# Mutations in a minibinder designed against a Methanocorpusculum STAS domain

The target was a STAS domain-containing protein from Methanocorpusculum, possibly represented here by a single domain. Its binding site was a largely nonpolar helical surface bordered by loops. No binder was made or assayed, and all structures and binding effects were computed.

Target sequence: MKISKTVTDSKLILELDGKLDTRSAPEFRRCAESSLDGISAITLNFAKLTYMSSVGLSIILTMKKKLGPAGTLHIINAHGLVREVFEISGFDDLLVKE

Starting binder sequence: DEEDIIKILLNNKNNKKLDKLIKKLWDRLKSSGGSSDDGKDKSSDIIKELKKLFKEFKKVISYLFESS

Predicted starting complex, target first:
């Protein structure tokens, strides 16, 4: 899985390319944890993400928790299975209609 | 609050069931010949079970986040 990171002011944009599963989750977690310093807003771009496990979802929720109530996290371009998982789980409020 | 939350969730039996069912849903959607409607119809039991397991997942997440 490839992760593309863009930081502008206090905004972090992560684009995930591939599958967010048990094997790739540690890489995503490390990237997220090392990138949160000074960040108040996160956009996860899932345009190229084809698969997401429960561990991947857990990492996303942990990022949101670490931002606190003043911070924001939202997801753009979720599709296919990944969109279904957010809808089935009831976390589709993280999805932003573009 | 811990780096151990991810390890706890990885070893949780409920999450292992979630991941098996997510994989089954992925395989069904992929094997339906590009028609997601056919794959969804055949996967309705998987989706119902996923919803039940995600209810438990959300209880665990809420508990862990409020205790930290």
């Amino acid at each position: 899985m490839k992760i593309s990171k863009t930081v502008t002011d206090s905004k972090l944009i992560l684009e995930l390319d591939g599958k967010l599963d048990t094997r790739s989750a540690p890489e995503f977690r490390r990237c997220a944890e090392s990138s949160l310093d000074g960040i108040s807003a996160i956009t996860l771009n899932f345009a190229k993400l084809t698969y997401m496990s429960s561990v991947g979802l857990s990492i996303i929720l942990t990022m949101k928790k670490k931002l606190g109530p003043a911070g924001t996290l939202h997801i753009i371009n979720a599709h296919g299975l990944v969109r279904e998982v957010f809808e089935i789980s009831g976390f589709d409020d993280l999805l932003v209609k573009e | 609050d811990e780096e151990d939350i991810i390890k706890i969730l990885l070893n949780n039996k409920n999450n292992k069931k979630l991941d098996k069912l997510i994989k089954k849903l992925w395989d069904r959607l992929k094997s339906s010949g590009g028609s997601s409607d056919d794959g969804k119809d055949k996967s309705s039991d998987i989706i119902k079970e996923l919803k039940k397991l995600f209810k438990e997942f959300k209880k665990v997440i809420s508990y862990l986040f409020e205790s930290s």

The 68-residue binder laid two helices across the site. Helix 1 passed target Y51, S54 and L81, while helix 2 ran from target I88 past F91 and L61 to K65. All mutations were in the binder, and each variant was compared with the parent sequence, the best design at that point.

## K40Q and F54M

The variant with K to Q at position 40 and F to M at position 54 was predicted to bind less tightly than the parent sequence. Q40, in the loop, lost a salt bridge to target E84. M54, in helix 2, kept target I88 and S89 but lost L57 and V85, suggesting that it filled this nonpolar patch less fully than a ring.

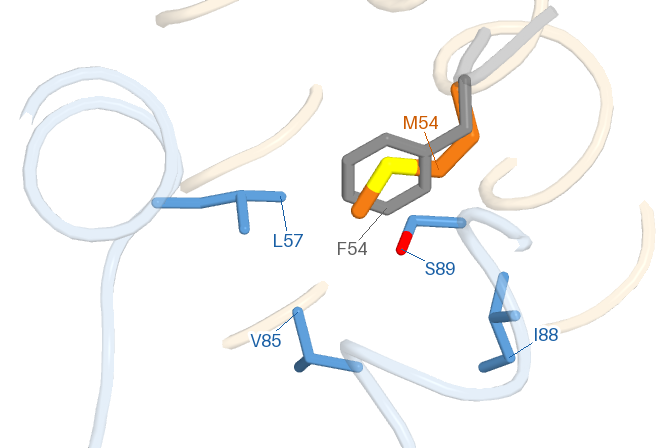
F to M at position 54 near target L57, V85, I88 and S89, with the old side chain gray, the new one orange and target residues blue. Only one of the repeated predictions is pictured each time, with dashes for its possible hydrogen bonds; the description keeps to bonds found in a majority of the models.

## L9N, D19V and K58Y

Three mutations were made: L to N at position 9, D to V at position 19 and K to Y at position 58. The predicted outcome was a steep decline in binding, with no reliable placement on the target. In helix 1, L9 had only grazed the target, but D19 had hydrogen-bonded to the side chain and backbone of target S54, which valine's side chain cannot do. K58, in helix 2, had bonded to the backbone of target S89 and lain against F91.

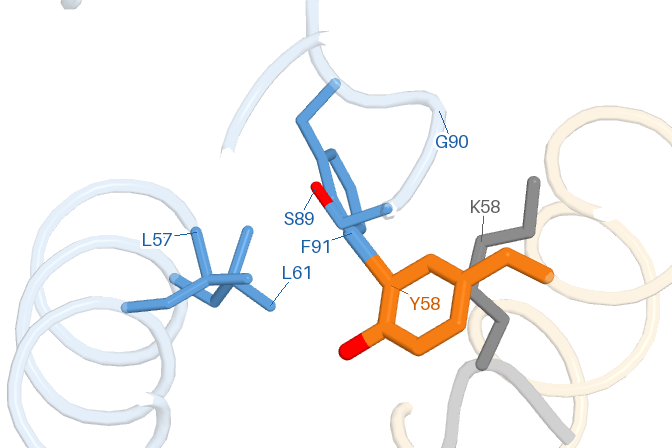
K to Y at position 58 near target L57, L61, S89, G90 and F91.

## F65L and S68M

The predicted effect of F to L at position 65 and S to M at position 68 was improved binding. Near the end of helix 2, L65 kept target L61 and K65 and added T62, though a backbone hydrogen bond was lost. Where S68 had only brushed target K65, M68 lay against T62, K65 and K66, plausibly covering their nonpolar carbons. Both mutations were carried forward.

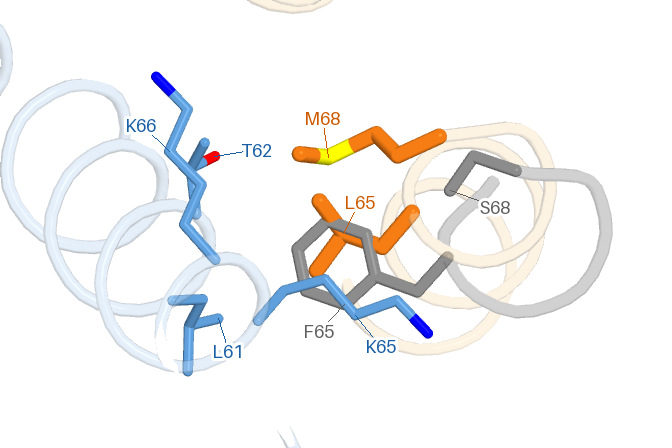
F to L at position 65 and S to M at position 68 near target L61, T62, K65 and K66.

## F57I and E66D

Relative to the parent sequence, F to I at position 57 with E to D at position 66 strongly disfavored complex formation in the model. Neither new helix 2 residue held a contact, and the binder shifted. E66 had been marginal, whereas F57 had rested on target L57, L61 and F91, so losing the ring was the likelier cause.

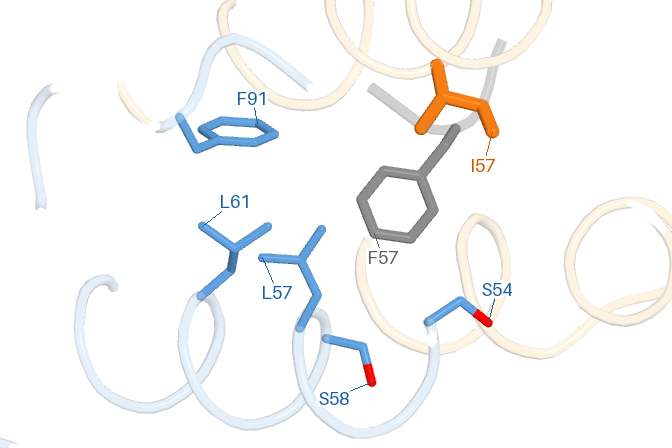
F to I at position 57 near target S54, L57, S58, L61 and F91.

## E3D, F54Q and L65A

Combining E to D at position 3, F to Q at position 54 and L to A at position 65 was expected to weaken binding greatly. No dependable complex emerged. E3 had been peripheral, but polar glutamine and small alanine probably stripped nonpolar cover from both target I88 and L61.

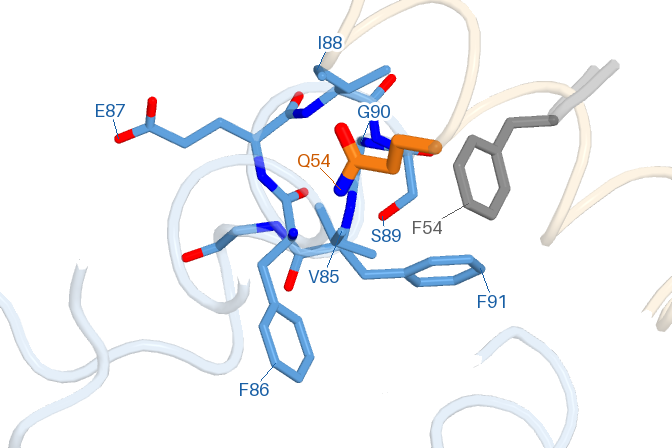
F to Q at position 54, overlaid on the parent's pose, near target V85, I88, S89 and F91.

## E2Q, I8Q and L10Q

Helix 1 received E to Q at position 2, I to Q at position 8 and L to Q at position 10. Predicted binding was about unchanged, and the parent sequence was kept. Q2 gave up both a salt bridge to target K66 and a like-charge approach to target E33, which may have offset each other. Position 8 remained out of contact, and Q10 touched target V55 as leucine had.

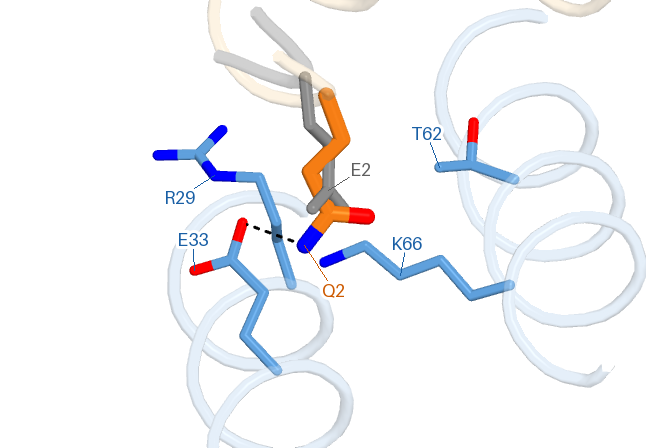
E to Q at position 2 near target R29, E33, T62 and K66.

## E2Q and F54H

The computed effect of E to Q at position 2 and F to H at position 54 was a large reduction in binding, leaving the binder's placement uncertain. Because Q2 had been tolerated in the previous variant, histidine was the probable cause. Its smaller, polar ring presumably suited target L57, V85 and I88 poorly.

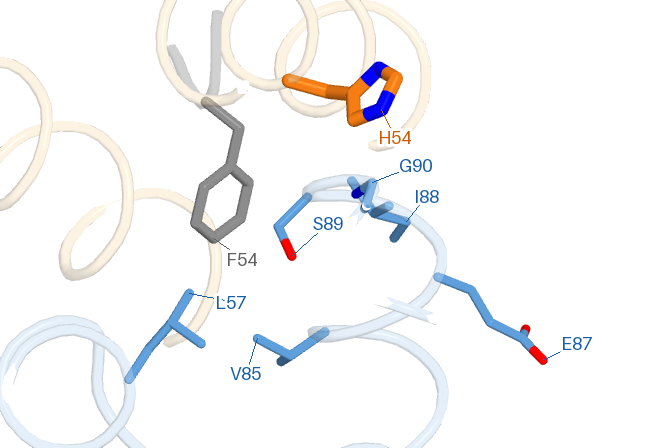
F to H at position 54 near target L57, V85, I88 and S89.

## D19N and L50I

In the model, D to N at position 19 with L to I at position 50 heavily disfavored association. No credible arrangement was found. Asparagine resembles aspartate in size but is uncharged and may have accepted hydrogen bonds from target S54 less well. Isoleucine's branching could also have disturbed the helix 2 contact with target I88.

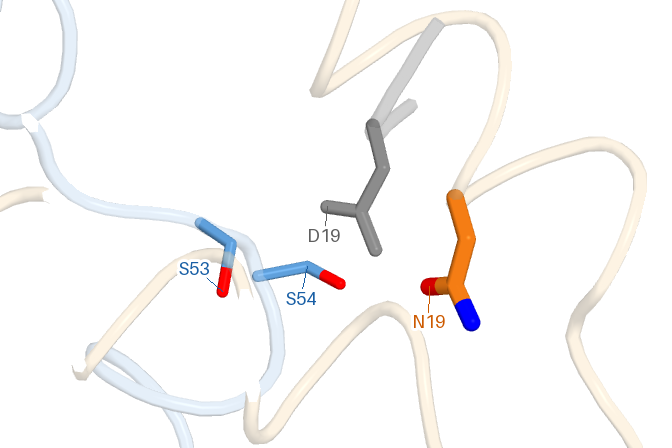
D to N at position 19, overlaid on the parent's pose, near target S53 and S54.

## D19E and I61V

The variant with D to E at position 19 and I to V at position 61 was predicted to bind far less tightly. It had no well-defined pose. Glutamate kept the charge but may have overreached target S54, while valine shortened a helix 2 side chain that had rested on target S58 and L61.

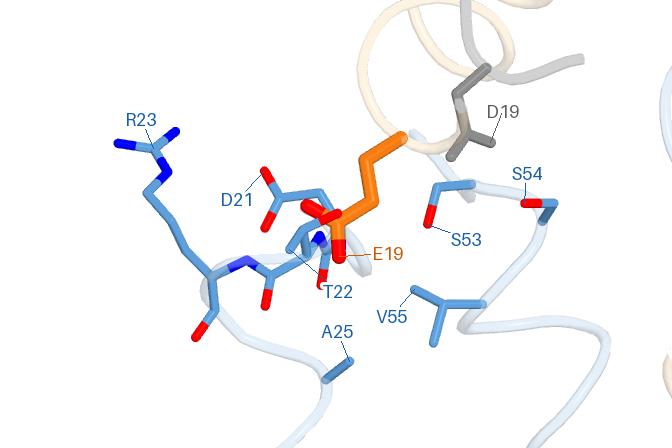
D to E at position 19, overlaid on the parent's pose, near target T22, S53, S54 and V55.

## K58G and I61K

Helix 2 received K to G at position 58 and I to K at position 61. The predicted outcome was much weaker binding. Both positions lost their contacts with target S89, F91, S58 and L61, and the binder moved. Glycine has no side chain and tends to loosen helices, while lysine brought charge to a largely nonpolar contact.

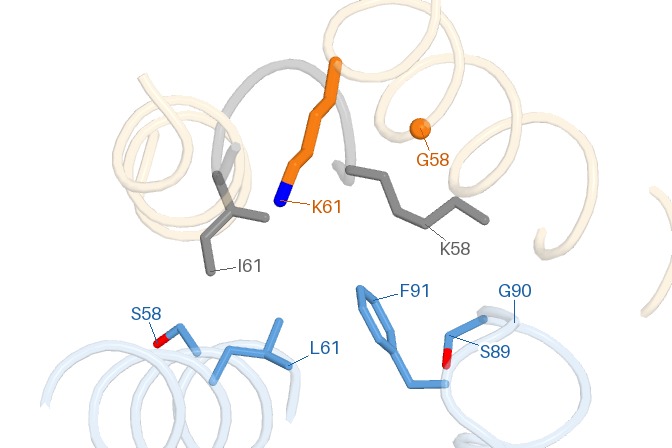
K to G at position 58 and I to K at position 61 near target S58, L61, S89 and F91.

## D19F and L65Y

The modelled effect of D to F at position 19 and L to Y at position 65 was a severe loss of binding. The complex could not be modelled reliably. Phenylalanine put bulk where aspartate had hydrogen-bonded to target S54. Position 65 had previously accommodated a ring, making position 19 the stronger suspect.

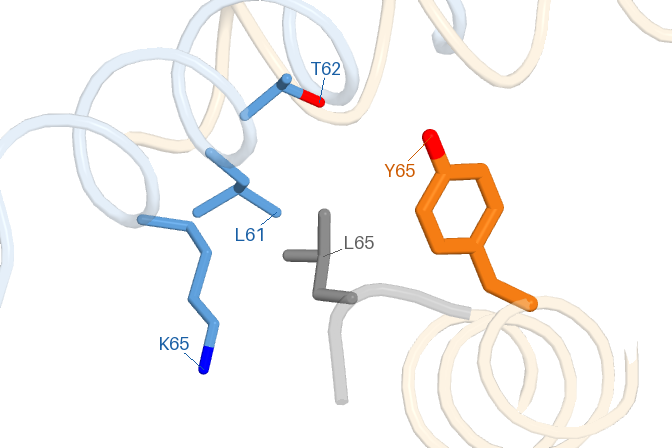
L to Y at position 65, overlaid on the parent's pose, near target L61, T62 and K65.

## L50W and K58H

Against the parent sequence, L to W at position 50 with K to H at position 58 was predicted to impair complex formation greatly. W50 kept target I88 and gained V85 and a hydrogen bond to S89, but binder I22, F54 and F57 each lost a contact, suggesting crowding. H58 traded target S89 and F91 for L61.

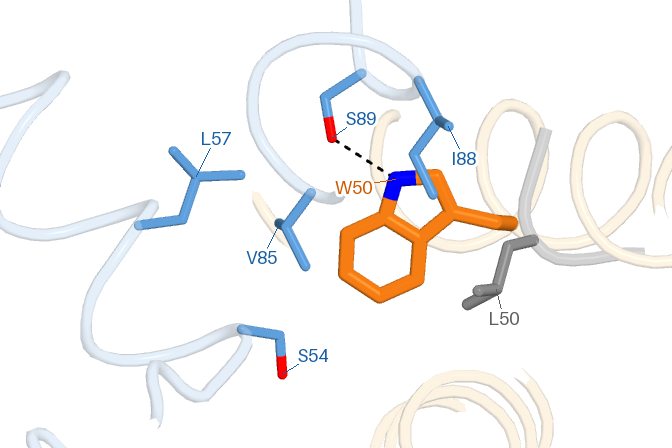
L to W at position 50 near target S54, L57, V85, I88 and S89.

## N15M and I61M

The variant with N to M at position 15 and I to M at position 61 was predicted to bind more tightly. The direct contacts did not explain this: M15, in helix 1, still only skimmed target S54, and M61 met target S58 and L61 as before. New contacts elsewhere, with target T22, S54 and V55, hinted at a subtle reseating. Both mutations were retained.

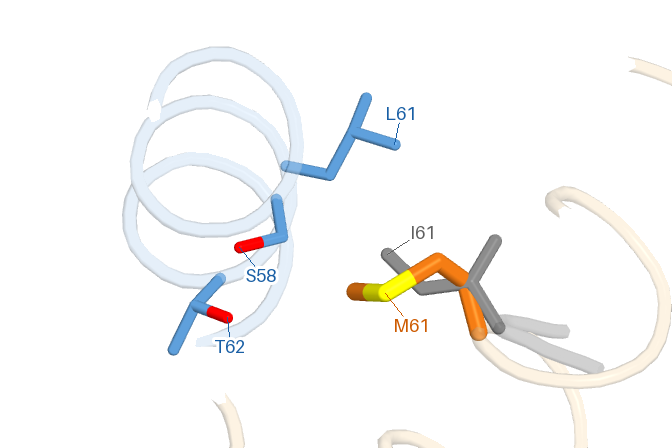
I to M at position 61 near target S58, L61 and T62.

## D4V and I22L

Two helix 1 mutations were made: D to V at position 4 and I to L at position 22. Predicted binding declined sharply. Position 4 made no stable contact in either form, while L22 kept target S53 but lost Y51 and L81. Side-chain shape therefore seemed to matter here, beyond hydrophobicity.

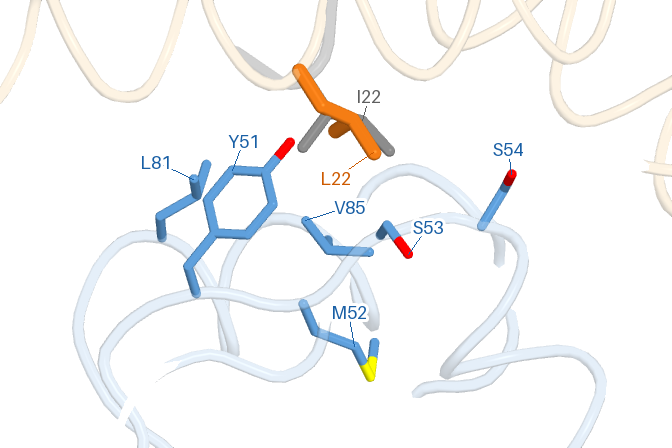
I to L at position 22 near target Y51, S53, L81 and V85.

## I22V and F54V

The predicted effect of I to V at position 22 and F to V at position 54 was far weaker binding. No trustworthy pose remained. Both side chains shrank, probably leaving gaps against target Y51 and L81 on one side and V85 and I88 on the other.

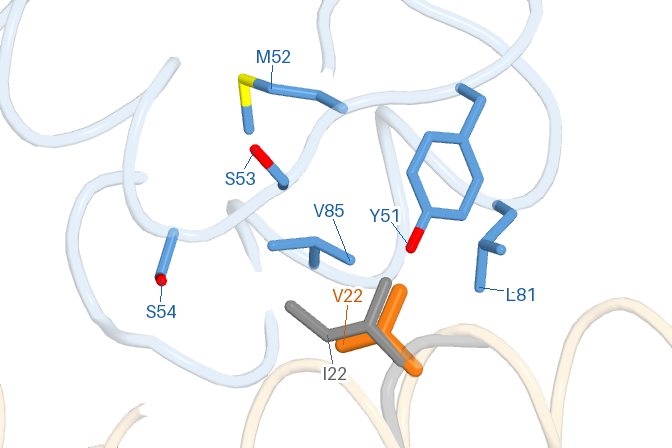
I to V at position 22 near target Y51, S53, L81 and V85.

## L25F and S36K

In the model, L to F at position 25 with S to K at position 36 left complex formation essentially unaffected. F25, in helix 1, extended its contacts from target L81 to E84 and I88. K36, in the loop, stayed clear of the target, and binder K40 lost its salt bridge to target E84. These changes may have balanced, and the parent sequence was kept.

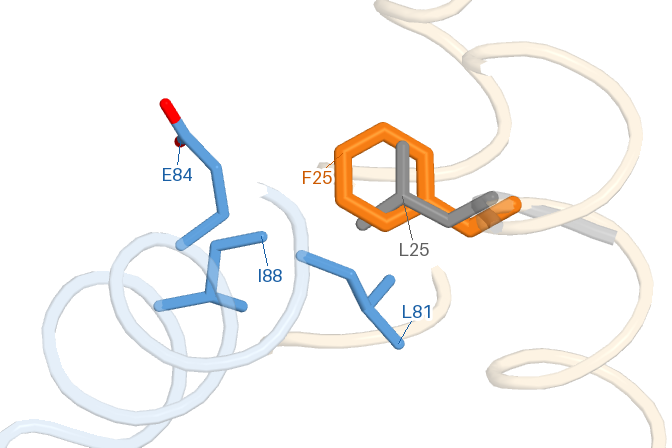
L to F at position 25 near target L81, E84 and I88.

## N11L, W26F and K58R

The variant with N to L at position 11, W to F at position 26 and K to R at position 58 was expected to bind more tightly. In helix 1, L11 made no lasting contact, and the smaller F26 kept target Y51 and L81 while releasing K19. R58 preserved lysine's contacts with target S89 and F91. Binder M15 gained a backbone hydrogen bond to target S54 and settled against S54 and V55, which may have helped. No single mutation could be credited, and all three were carried forward.

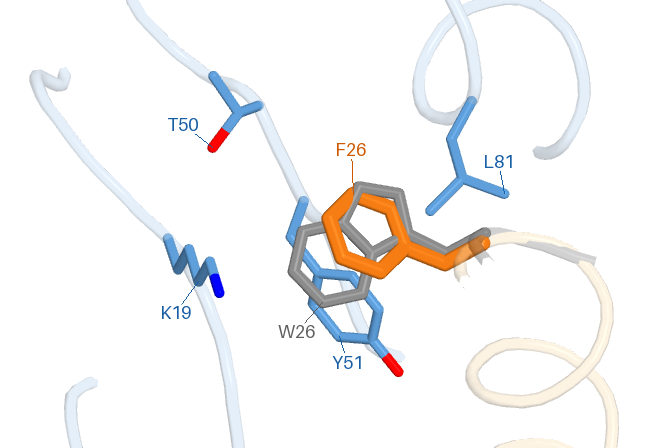
W to F at position 26 near target K19, T50, Y51 and L81.

## K23V and F54Y

The binder received K to V at position 23 and F to Y at position 54. The predicted outcome was a decline in binding. V23, in helix 1, touched target Y51 but lost the backbone hydrogen bond to it. Y54 lost target L57, and binder I22 lost target S53, L81 and V85, perhaps because the added hydroxyl fitted poorly.

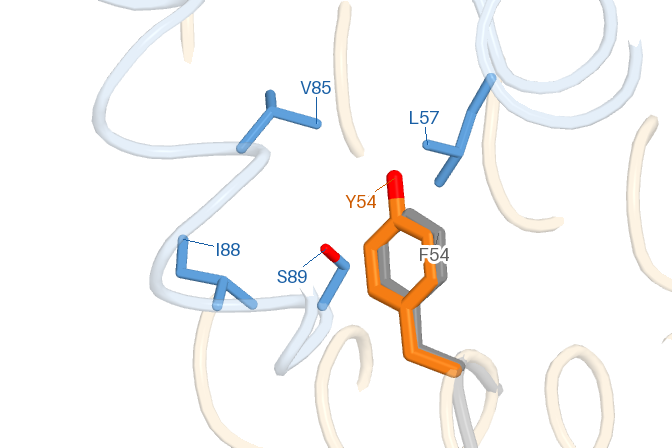
F to Y at position 54 near target L57, V85, I88 and S89.

## I22N and F57R

The computed effect of I to N at position 22 and F to R at position 57 was a drastic reduction in binding. The model found no convincing complex. Polar and charged groups replaced side chains that had covered target L81 and V85, and L57, L61 and F91, respectively, and were probably costly to bury there.

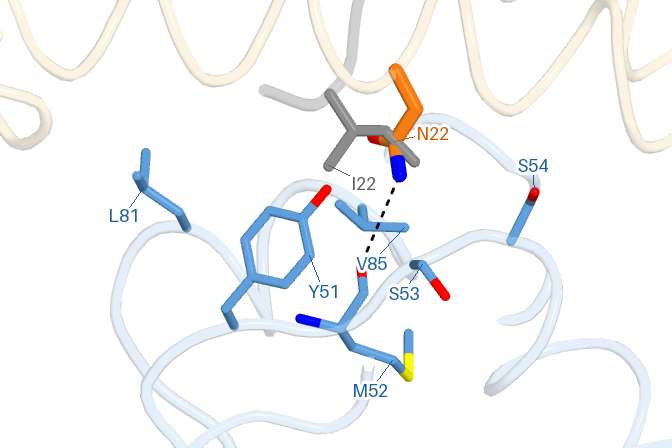
I to N at position 22 near target Y51, S53, L81 and V85.

## The final design

The best design carried L11, M15, F26, R58, M61, L65 and M68. It was predicted to bind far better than the starting binder, with a confidently modelled interface.

Final binder sequence: DEEDIIKILLLNKNMKKLDKLIKKLFDRLKSSGGSSDDGKDKSSDIIKELKKLFKEFRKVMSYLLESM

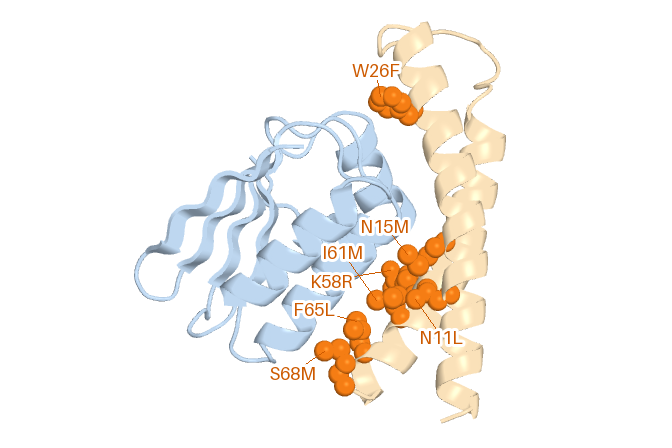
The final complex, with the target pale blue, the binder pale orange and side chains that differ from the start as orange spheres.

## What the predictions favored

The predictions favored a closely fitted nonpolar core, with binder I22 against target Y51, L81 and V85, F54 against target L57 and I88, and F57 against target L57, L61 and F91. Every variant that altered these residues fared worse, although each also carried other mutations.

Two polar anchors accompanied this core: a short carboxylate, binder D19, at target S54, and a long basic side chain, K or R at position 58, reaching the backbone of target S89. Around them, the predictions favored binder M15 near target V55, F26 at target Y51, L50 at target I88, and flexible nonpolar M61, L65 and M68 along the target helix from S58 to K66. Positions 2, 8, 10, 25 and 36 appeared more tolerant.

The mutations to avoid, by these predictions, were those that shrank, reshaped or added polarity to the core, replaced D19 even with N or E, put G, H or Y at position 58, or placed tryptophan at position 50.